Mutations in an antibody Fv modelled against ThiS

The target was the thiamine biosynthesis protein ThiS from Flammeovirga.

Target sequence (residues cited without a prefix): MNITVNNKSVSLPSAYSIAQLLEHMNISVARGTVAVAINDEIISKDLWEKHAITENDHVTIVAPAQGG

Starting Fv (heavy chain H: and light chain L:, each numbered sequentially): VH: QVQLVQSGAEMKKPGSSVKVSCKASGGFFEFNSIDWVRQAPGQGLEWMGGINPFIDFIKYAEKFQGRLTITADRATNTAYMELSSLRFEDTAIYYCARNDSDPETNIRGIYWGQGTLVTVSS VL: DIVMTQSPLSLPVTPGEPASISCRSNQSLLYFSGNQKLNWYLQRPGQSPQVLIYFATNRYPGVPDRFSGSGSGTDFTLKISRVEAEDVGVYYCMQSLEDPHTFGPGTKVDIK

The two are predicted to dock like this:
Amino acid sequence: MNITVNNKSVSLPSAYSIAQLLEHMNISVARGTVAVAINDEIISKDLWEKHAITENDHVTIVAPAQGG
Amino acid sequence: QVQLVQSGAEMKKPGSSVKVSCKASGGFFEFNSIDWVRQAPGQGLEWMGGINPFIDFIKYAEKFQGRLTITADRATNTAYMELSSLRFEDTAIYYCARNDSDPETNIRGIYWGQGTLVTVSS
Amino acid sequence: DIVMTQSPLSLPVTPGEPASISCRSNQSLLYFSGNQKLNWYLQRPGQSPQVLIYFATNRYPGVPDRFSGSGSGTDFTLKISRVEAEDVGVYYCMQSLEDPHTFGPGTKVDIK
Repeated sequence: MNITVNNKSVSLPSAYSIAQLLEHMNISVARGTVAVAINDEIISKDLWEKHAITENDHVTIVAPAQGG
Repeated sequence: QVQLVQSGAEMKKPGSSVKVSCKASGGFFEFNSIDWVRQAPGQGLEWMGGINPFIDFIKYAEKFQGRLTITADRATNTAYMELSSLRFEDTAIYYCARNDSDPETNIRGIYWGQGTLVTVSS
Repeated sequence: DIVMTQSPLSLPVTPGEPASISCRSNQSLLYFSGNQKLNWYLQRPGQSPQVLIYFATNRYPGVPDRFSGSGSGTDFTLKISRVEAEDVGVYYCMQSLEDPHTFGPGTKVDIK
């Protein structure tokens, strides 16, 4: 499966949820310090467990509290 | 086999800065992250922050925000940390650590550098 | 921050006997994927840390099967079924559920 993460081409070995993508990339979060958007739509943290990443998704991962 | 080789020990004065390098001999892959962890003499381990060099994603422990800068250079497979405004209590061994890139495991800290002793004294 | 505690802080052992180390967090370490974001590391004297157990229960490849991890939520245990001389060092648990990642204070295992 081919996607982009922060405008970089990434090849996933299988279908992932947002939660699995973050875990696979070793991205941990504290209390709202990370935001995830898929195709420019912000996906709230309570949806990360079940929200599937699909082929050619454009994923943006940012740390607004640390973006500075 | 992946090895992490860190720069040598540093002697620093309070108020100065130190930059520690960590070269990954196997290079960086899409899902690699480099964490920086320090250990003061006779103390435990303290996570400072980390970087995923492929997507340029950086996280800092709030304690170090404002004086810690983490960077990486994918062309040389090298991660860096720079700690400014050094204090006596920043005397520690500074480690870099890397996950594996196996999507089924994602193990933090399977490869560790040899450590870099930074001594802050007047 | 997630506070990690360990018990005991010092563990004198007799080779050939079992050993058990407790790790507790002040909140659940369960992640959305179902993984417990708790790892165990050993730091032998004068060495860098090395991973023993990841996600609370999984032995890292090459780690002897005398090491086992158990627990979930807030309570975790590392067991050594028969301690060997090479097992001397400081054992740390670490959570990576939330930033900052935090380590327990360490359990120093020594031969008595």

All structures and effects on binding were computed, and none was measured.

The first candidate introduced H:D100G, H:N106Y and L:Y31D into the starting Fv, the initial template. Predicted affinity was much lower. L:Y31 in CDR-L1 had lain against helix residues A19 and E23 and hydrogen-bonded to the A19 backbone. In CDR-H3, H:N106 had rested on H24, while H:D100 had no stable contact. The candidate could not be placed reliably, but exchanging a ring for a carboxylate beside E23 plausibly cost packing and added repulsion.

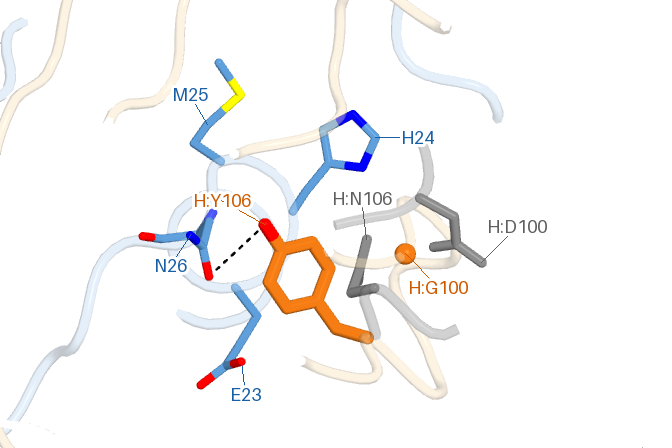
H:N106Y and H:D100G near E23, H24, M25 and N26, with old side chains in gray, new ones in orange and target residues in blue. Throughout, dashed lines are the polar contacts of just the one model drawn; a bond that most other predictions lack is treated as absent in the text.

Combining H:S101R, H:P103N and L:F55R gave weaker predicted binding. H:P103 had fitted against P13 and H24, whereas H:S101 only grazed H24 and L:F55 only grazed E23. The new binding geometry was uncertain. Losing the proline may have loosened CDR-H3, and an arginine offered near E23 did not rescue the combination.

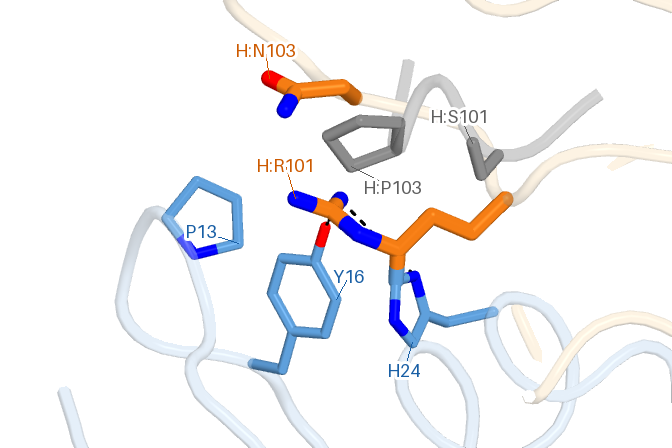
H:S101R and H:P103N with target residues P13, Y16 and H24.

The pair H:I58P and L:L97F was predicted to destabilize the complex. H:I58 had no persistent contact, and L:L97 merely brushed S28 and V29, so the contacts explained little. No dependable model emerged, though proline could have distorted the neighboring CDR-H2 contact residues.

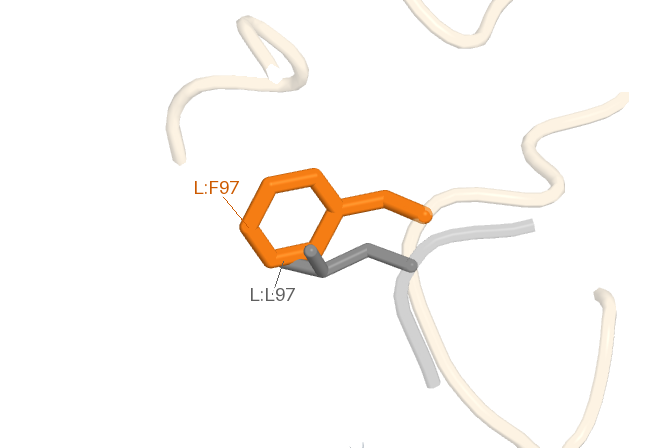
L:L97F, with no target residue near enough to be drawn.

With H:F31W and H:N52Q, predicted affinity was lower. H:F31 in CDR-H1 had nestled among V10, H24 and M25, but tryptophan only skimmed S9, suggesting that the larger ring did not fit. H:Q52 made fuller contact with M25 than asparagine had, and CDR-H3 gained hydrogen bonds to H24 and N26. Against this, H:I55 lost its backbone hydrogen bond to N6 and its contact with K8, and H:F57 left V62.

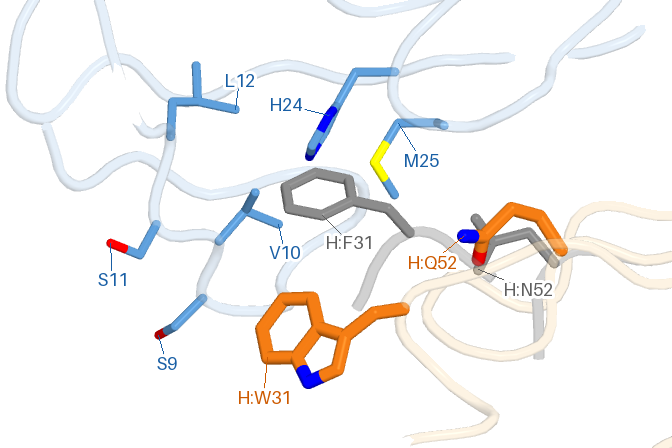
H:F31W and H:N52Q among target residues S9, V10, H24 and M25.

Predicted binding was weaker for H:I55V with L:Y31F. H:I55 in CDR-H2 had lain against V5, N6, K8 and M25, and valine shortened it by one carbon. Phenylalanine removed the hydroxyl with which L:Y31 could bond to the A19 backbone. Either small deletion might have mattered, but the candidate's placement was too uncertain to tell.

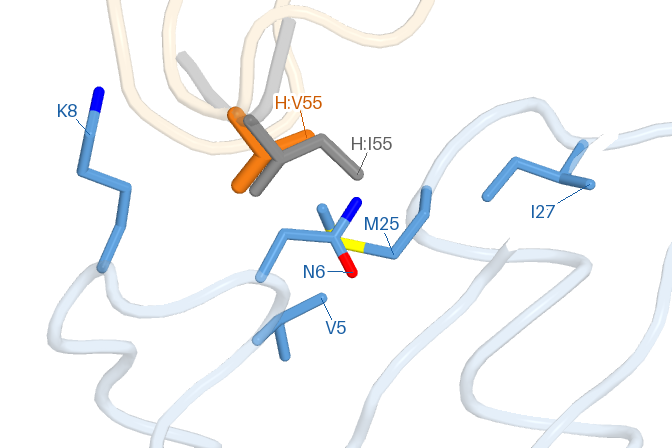
H:I55V with target residues V5, N6, K8 and M25.

The mutations H:F54Q, H:N106D and L:Y31N lowered predicted affinity. H:F54 had lain along K8 and bonded to it through its own backbone, L:Y31 had covered A19 and E23, and H:N106 had met H24. No reliable structure resulted. Flexible amides were probably poor substitutes for flat rings, and the aspartate added negative charge near E23.

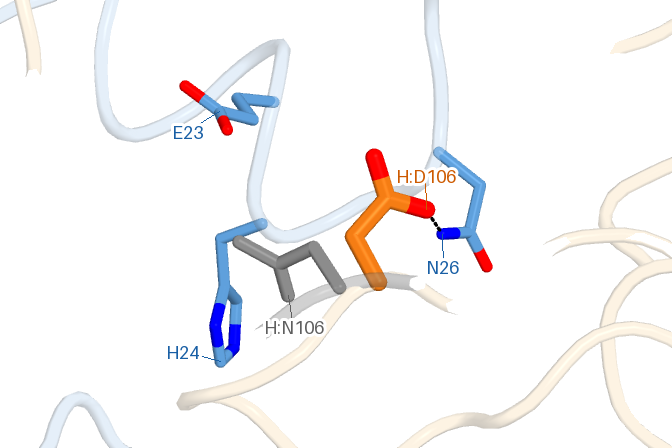
H:N106D near target residues E23, H24 and N26.

A candidate bearing H:F54M, H:F57Y and H:D100P was predicted to destabilize the complex, and its orientation was unresolved. Methionine removed the ring beside K8, and tyrosine added a hydroxyl where H:F57 had met the nonpolar I27, I61, V62 and A63. Burying an unpaired hydroxyl could have been costly, as could constraining CDR-H3 with proline at a position outside the contact surface.

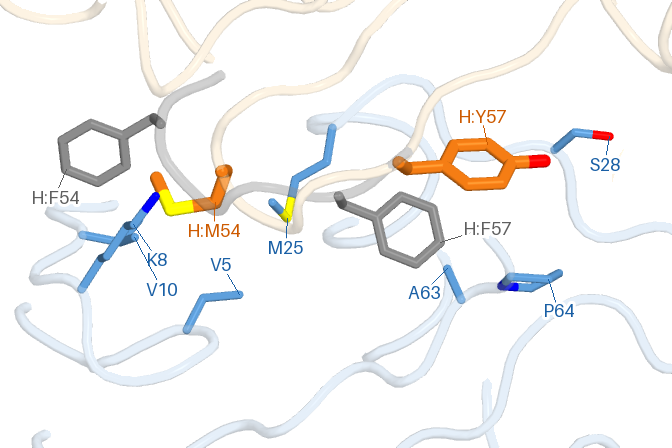
H:F57Y and H:F54M with target residues V5, K8, M25 and A63.

Together, H:I107V and H:I110T gave weaker predicted binding. Neither CDR-H3 isoleucine had consistently touched the target, and the candidate had no well-defined placement, so the contacts offered no explanation. These side chains may have supported the loop from within the Fv.

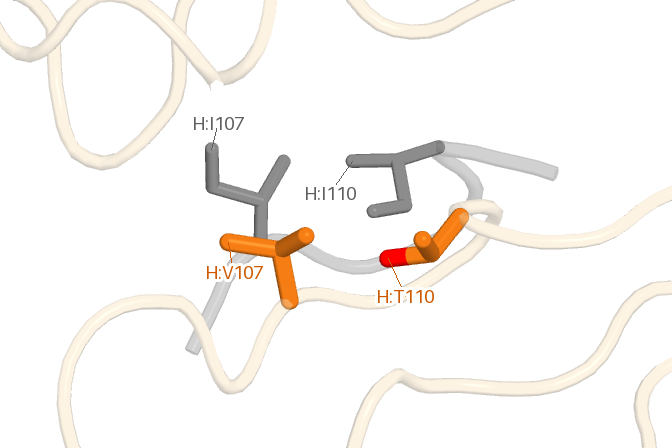
H:I107V and H:I110T, with no target residue within drawing range.

Predicted affinity was much lower with H:S33R and L:S33W. The heavy-chain serine had lightly touched N26, and the light-chain serine had hydrogen-bonded to E23. No trustworthy complex was obtained. Both replacements were far bulkier and may have crowded the interface, and tryptophan also removed the hydroxyl serving E23.

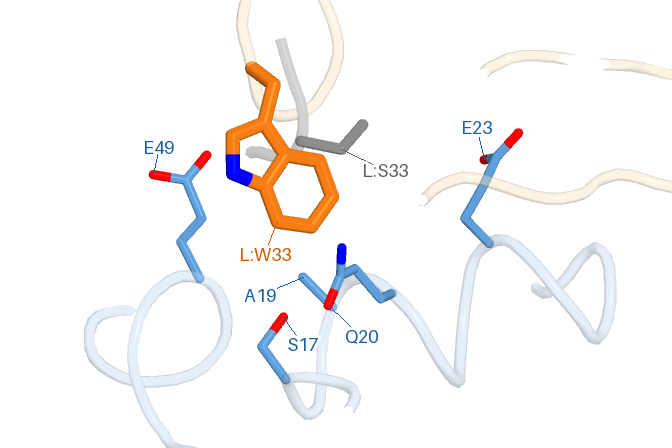
L:S33W near target residues A19, Q20 and E23.

Pairing H:I55Q with L:F32W was predicted to destabilize the complex severely. Glutamine put a polar group where isoleucine had met V5 and M25. Tryptophan enlarged a CDR-L1 ring that already lay against A19, K45, W48 and E49. A polarity mismatch and crowding were both plausible, although the new contacts could not be established.

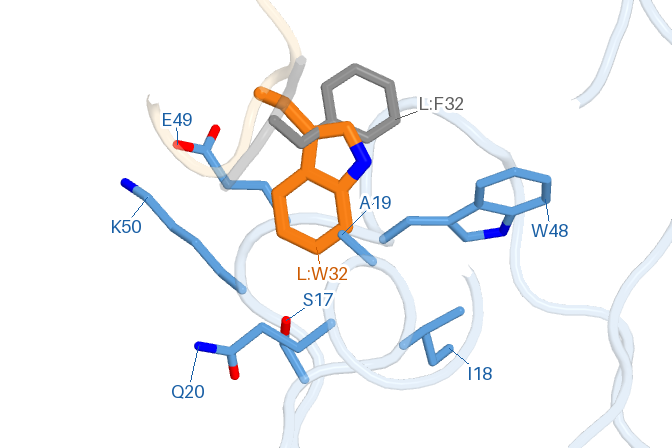
L:F32W laid onto the template's pose, near target residues A19, W48 and E49.

With H:N99H, H:D102N and L:D99Y, predicted affinity was higher. In CDR-L3, tyrosine lay against S28, to which aspartate had hydrogen-bonded. H:H99 kept the contact with N26, and H:N102 newly brushed H24. CDR-H2 also rearranged: H:F54 gained V5 and M25, while H:I55 gained I27 but lost V5, K8 and its bond to N6. Broader packing and the removal of two negative charges may have helped, though no single mutation could be credited. This candidate became the template.

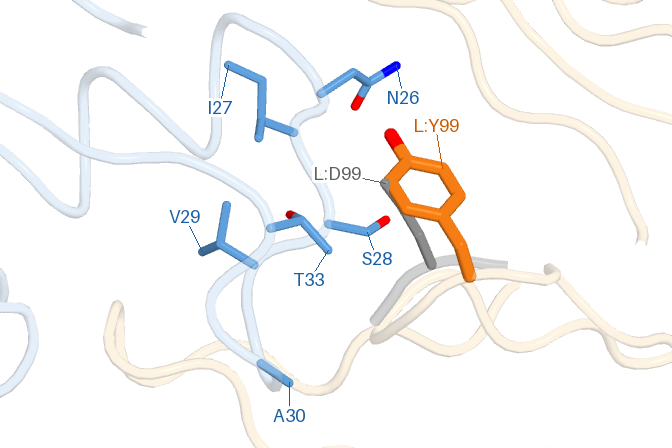
L:D99Y beside target residues N26, I27, S28 and V29.

Adding H:S33V, H:F57K and L:Y31G made predicted binding much weaker. In the new template, H:S33 grazed N26, H:F57 rested on A63, and L:Y31 covered E23 and V29 while bonding to the I27 backbone. The candidate could not be positioned with confidence. Glycine deleted the tyrosine side chain altogether, and lysine brought a charge to a nonpolar contact, either of which could have contributed.

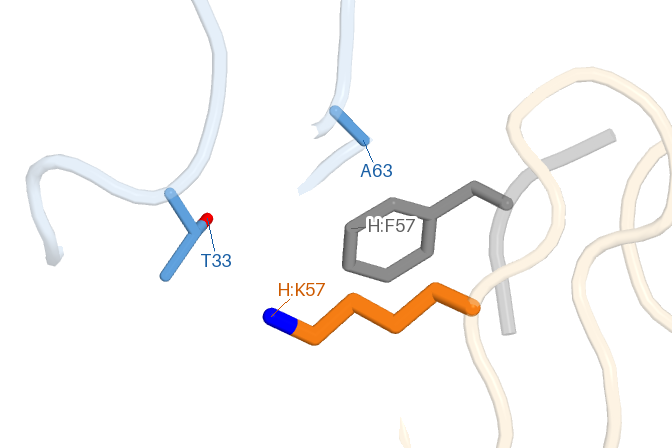
H:F57K with target residues T33 and A63.

For H:P103D, L:Y31H and L:L97D, predicted affinity was far lower. H:P103 had sat against L12, Y16 and H24, and L:L97 had skirted S28 and V29. The binding mode was indeterminate, but aspartates beside such uncharged surfaces would be costly to desolvate. Histidine probably lacked the reach of L:Y31 toward the I27 backbone.

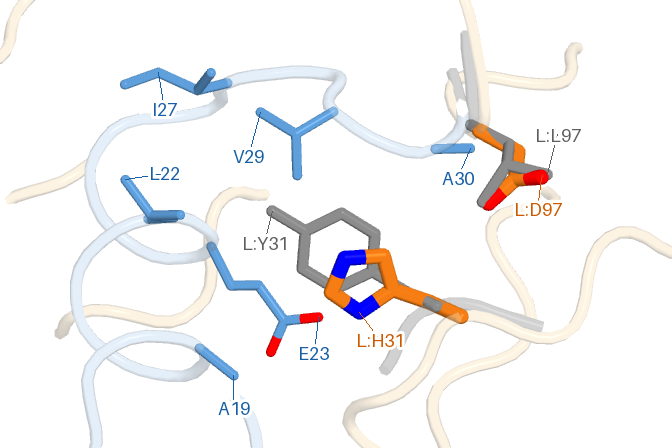
L:Y31H and L:L97D laid onto the template's pose, near target residues E23, I27 and V29.

The set H:E104Y, H:N106Y and L:Y99R was predicted to destabilize the complex greatly. H:E104 had contacted S11 and L12 and bonded to the L12 backbone, H:N106 had bonded to H24, and L:Y99 had lain against S28. With no reliable model, it could only be inferred that the tyrosines disturbed polar pairings or that arginine replaced the ring poorly.

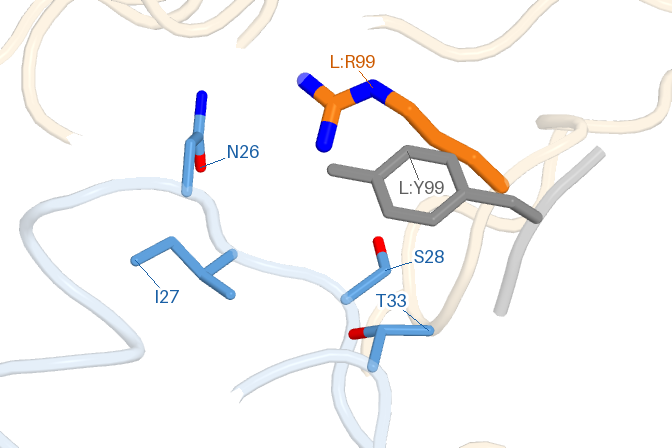
L:Y99R laid onto the template's pose, near target residues N26, I27 and S28.

Predicted binding was weaker with H:N52Y and H:S101N. Tyrosine spread over M25, N26 and I27 but gave up the asparagine's hydrogen bond to the M25 backbone. H:N101 kept the contacts with H24 and added a bond to its backbone, and L:K37 regained a salt bridge to E23. However, the bonds from H:F54 to K8 and from L:Y31 to I27 disappeared. The bulkier residue at H:52 may have gained contact at the expense of its neighbors' alignment.

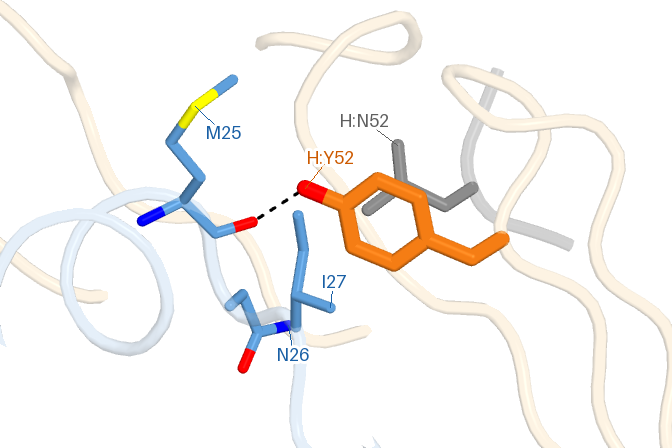
H:N52Y with target residues M25, N26 and I27.

The adjacent mutations L:F32L and L:S33T were predicted to stabilize the complex. Leucine retained A19 and W48 but relinquished L22 and V29. Threonine kept the hydrogen bond to E23 and extended its packing to A19 and Q20. L:Y31 returned to A19, bonding to its backbone instead of that of I27, and L:K37 formed a salt bridge with E23. The pair apparently seated CDR-L1 better on the helix, and both were carried into the template.

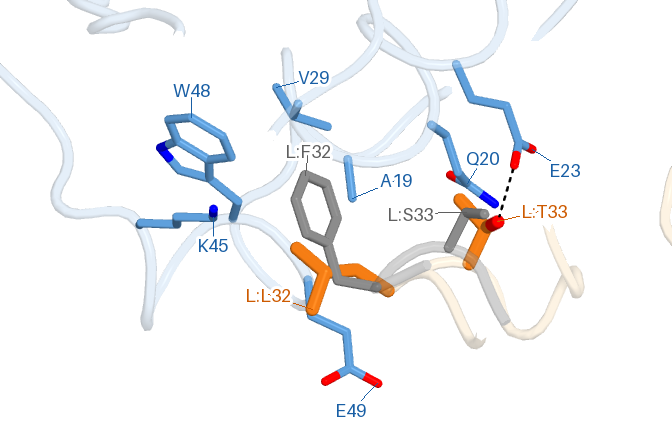
L:F32L and L:S33T with target residues A19, Q20, E23 and W48.

With H:F29Y, H:F54Y and H:I110E, predicted affinity was much lower. Only H:F54 had been in steady contact, lying against V5, K8, V10 and M25 with a backbone hydrogen bond to K8. The candidate's placement was unreliable, leaving open whether the added hydroxyls or the new charge in CDR-H3 were responsible.

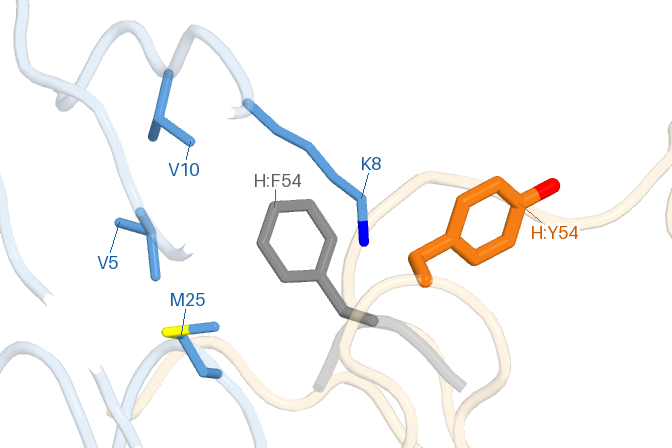
H:F54Y laid onto the template's pose, near target residues V5, K8, V10 and M25.

On their own, H:F29Y and H:F54Y made predicted binding stronger. H:Y29 still had no stable contact. H:Y54 kept its interactions with K8 and traded V5, V10 and M25 for packing and a backbone-directed hydrogen bond at S9, which may have anchored it to the strand. H:E30 gained V10, H:F31 gained L12 and H:S33 settled on N26, while H:I55 lost I27 and I61 and H:S101 lost a bond to the H24 backbone. The comparison traced the preceding loss to H:I110E, consistent with a structural role for that isoleucine. Both tyrosines were retained.

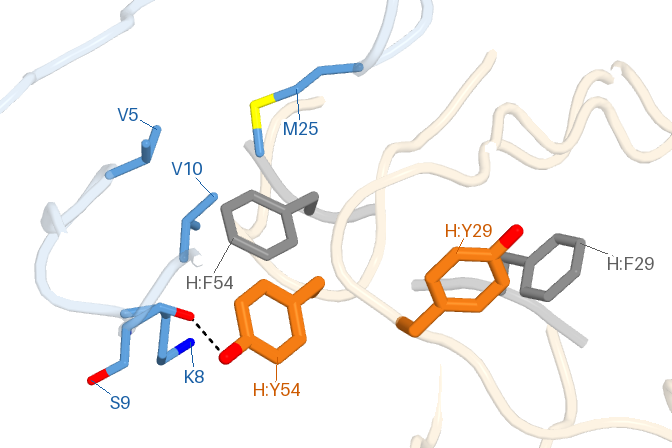
H:F54Y and H:F29Y with target residues V5, K8, S9, V10 and M25.

This was the best design overall. It carried H:F29Y, H:F54Y, H:N99H, H:D102N, L:F32L, L:S33T and L:D99Y, had a confidently modelled interface, and was predicted to bind much more strongly than the starting Fv.

Final sequence: VH: QVQLVQSGAEMKKPGSSVKVSCKASGGFYEFNSIDWVRQAPGQGLEWMGGINPYIDFIKYAEKFQGRLTITADRATNTAYMELSSLRFEDTAIYYCARHDSNPETNIRGIYWGQGTLVTVSS VL: DIVMTQSPLSLPVTPGEPASISCRSNQSLLYLTGNQKLNWYLQRPGQSPQVLIYFATNRYPGVPDRFSGSGSGTDFTLKISRVEAEDVGVYYCMQSLEYPHTFGPGTKVDIK

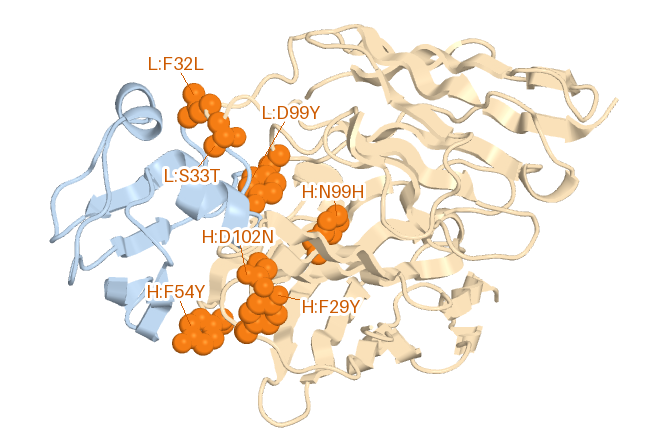
The whole final complex, with the target in pale blue, the Fv in pale orange and side chains that differ from the start as orange spheres.

The predictions favored a binder that covered the target's A19–M25 helix, the neighboring strands and the loop around S28. Nonpolar side chains suited H:F31 against V10, L12, H24 and M25, H:I55 against V5 and M25, and H:F57 against I27, I61, V62 and A63, with proline at H:103 against P13, Y16 and H24. Tyrosine, able both to pack and to hydrogen-bond, suited H:54 at K8 and S9, L:31 at A19 and E23, and L:99 at S28. E23 was served by the compact polar L:T33 and L:N35 and the positive L:K37, and K8 by the negative H:D56. Leucine sufficed at L:32 beside W48, and asparagine at H:52 met the M25 backbone.

The predictions disfavored candidates with tryptophan at H:31, L:32 or L:33, larger residues at H:52, any tested replacement of L:Y31, or polar and charged residues at the nonpolar contacts. Because those mutations came in combinations, their individual costs remained uncertain. The clearest single thing to avoid was glutamate at H:110, where the predictions favored isoleucine even though it made no steady contact with the target.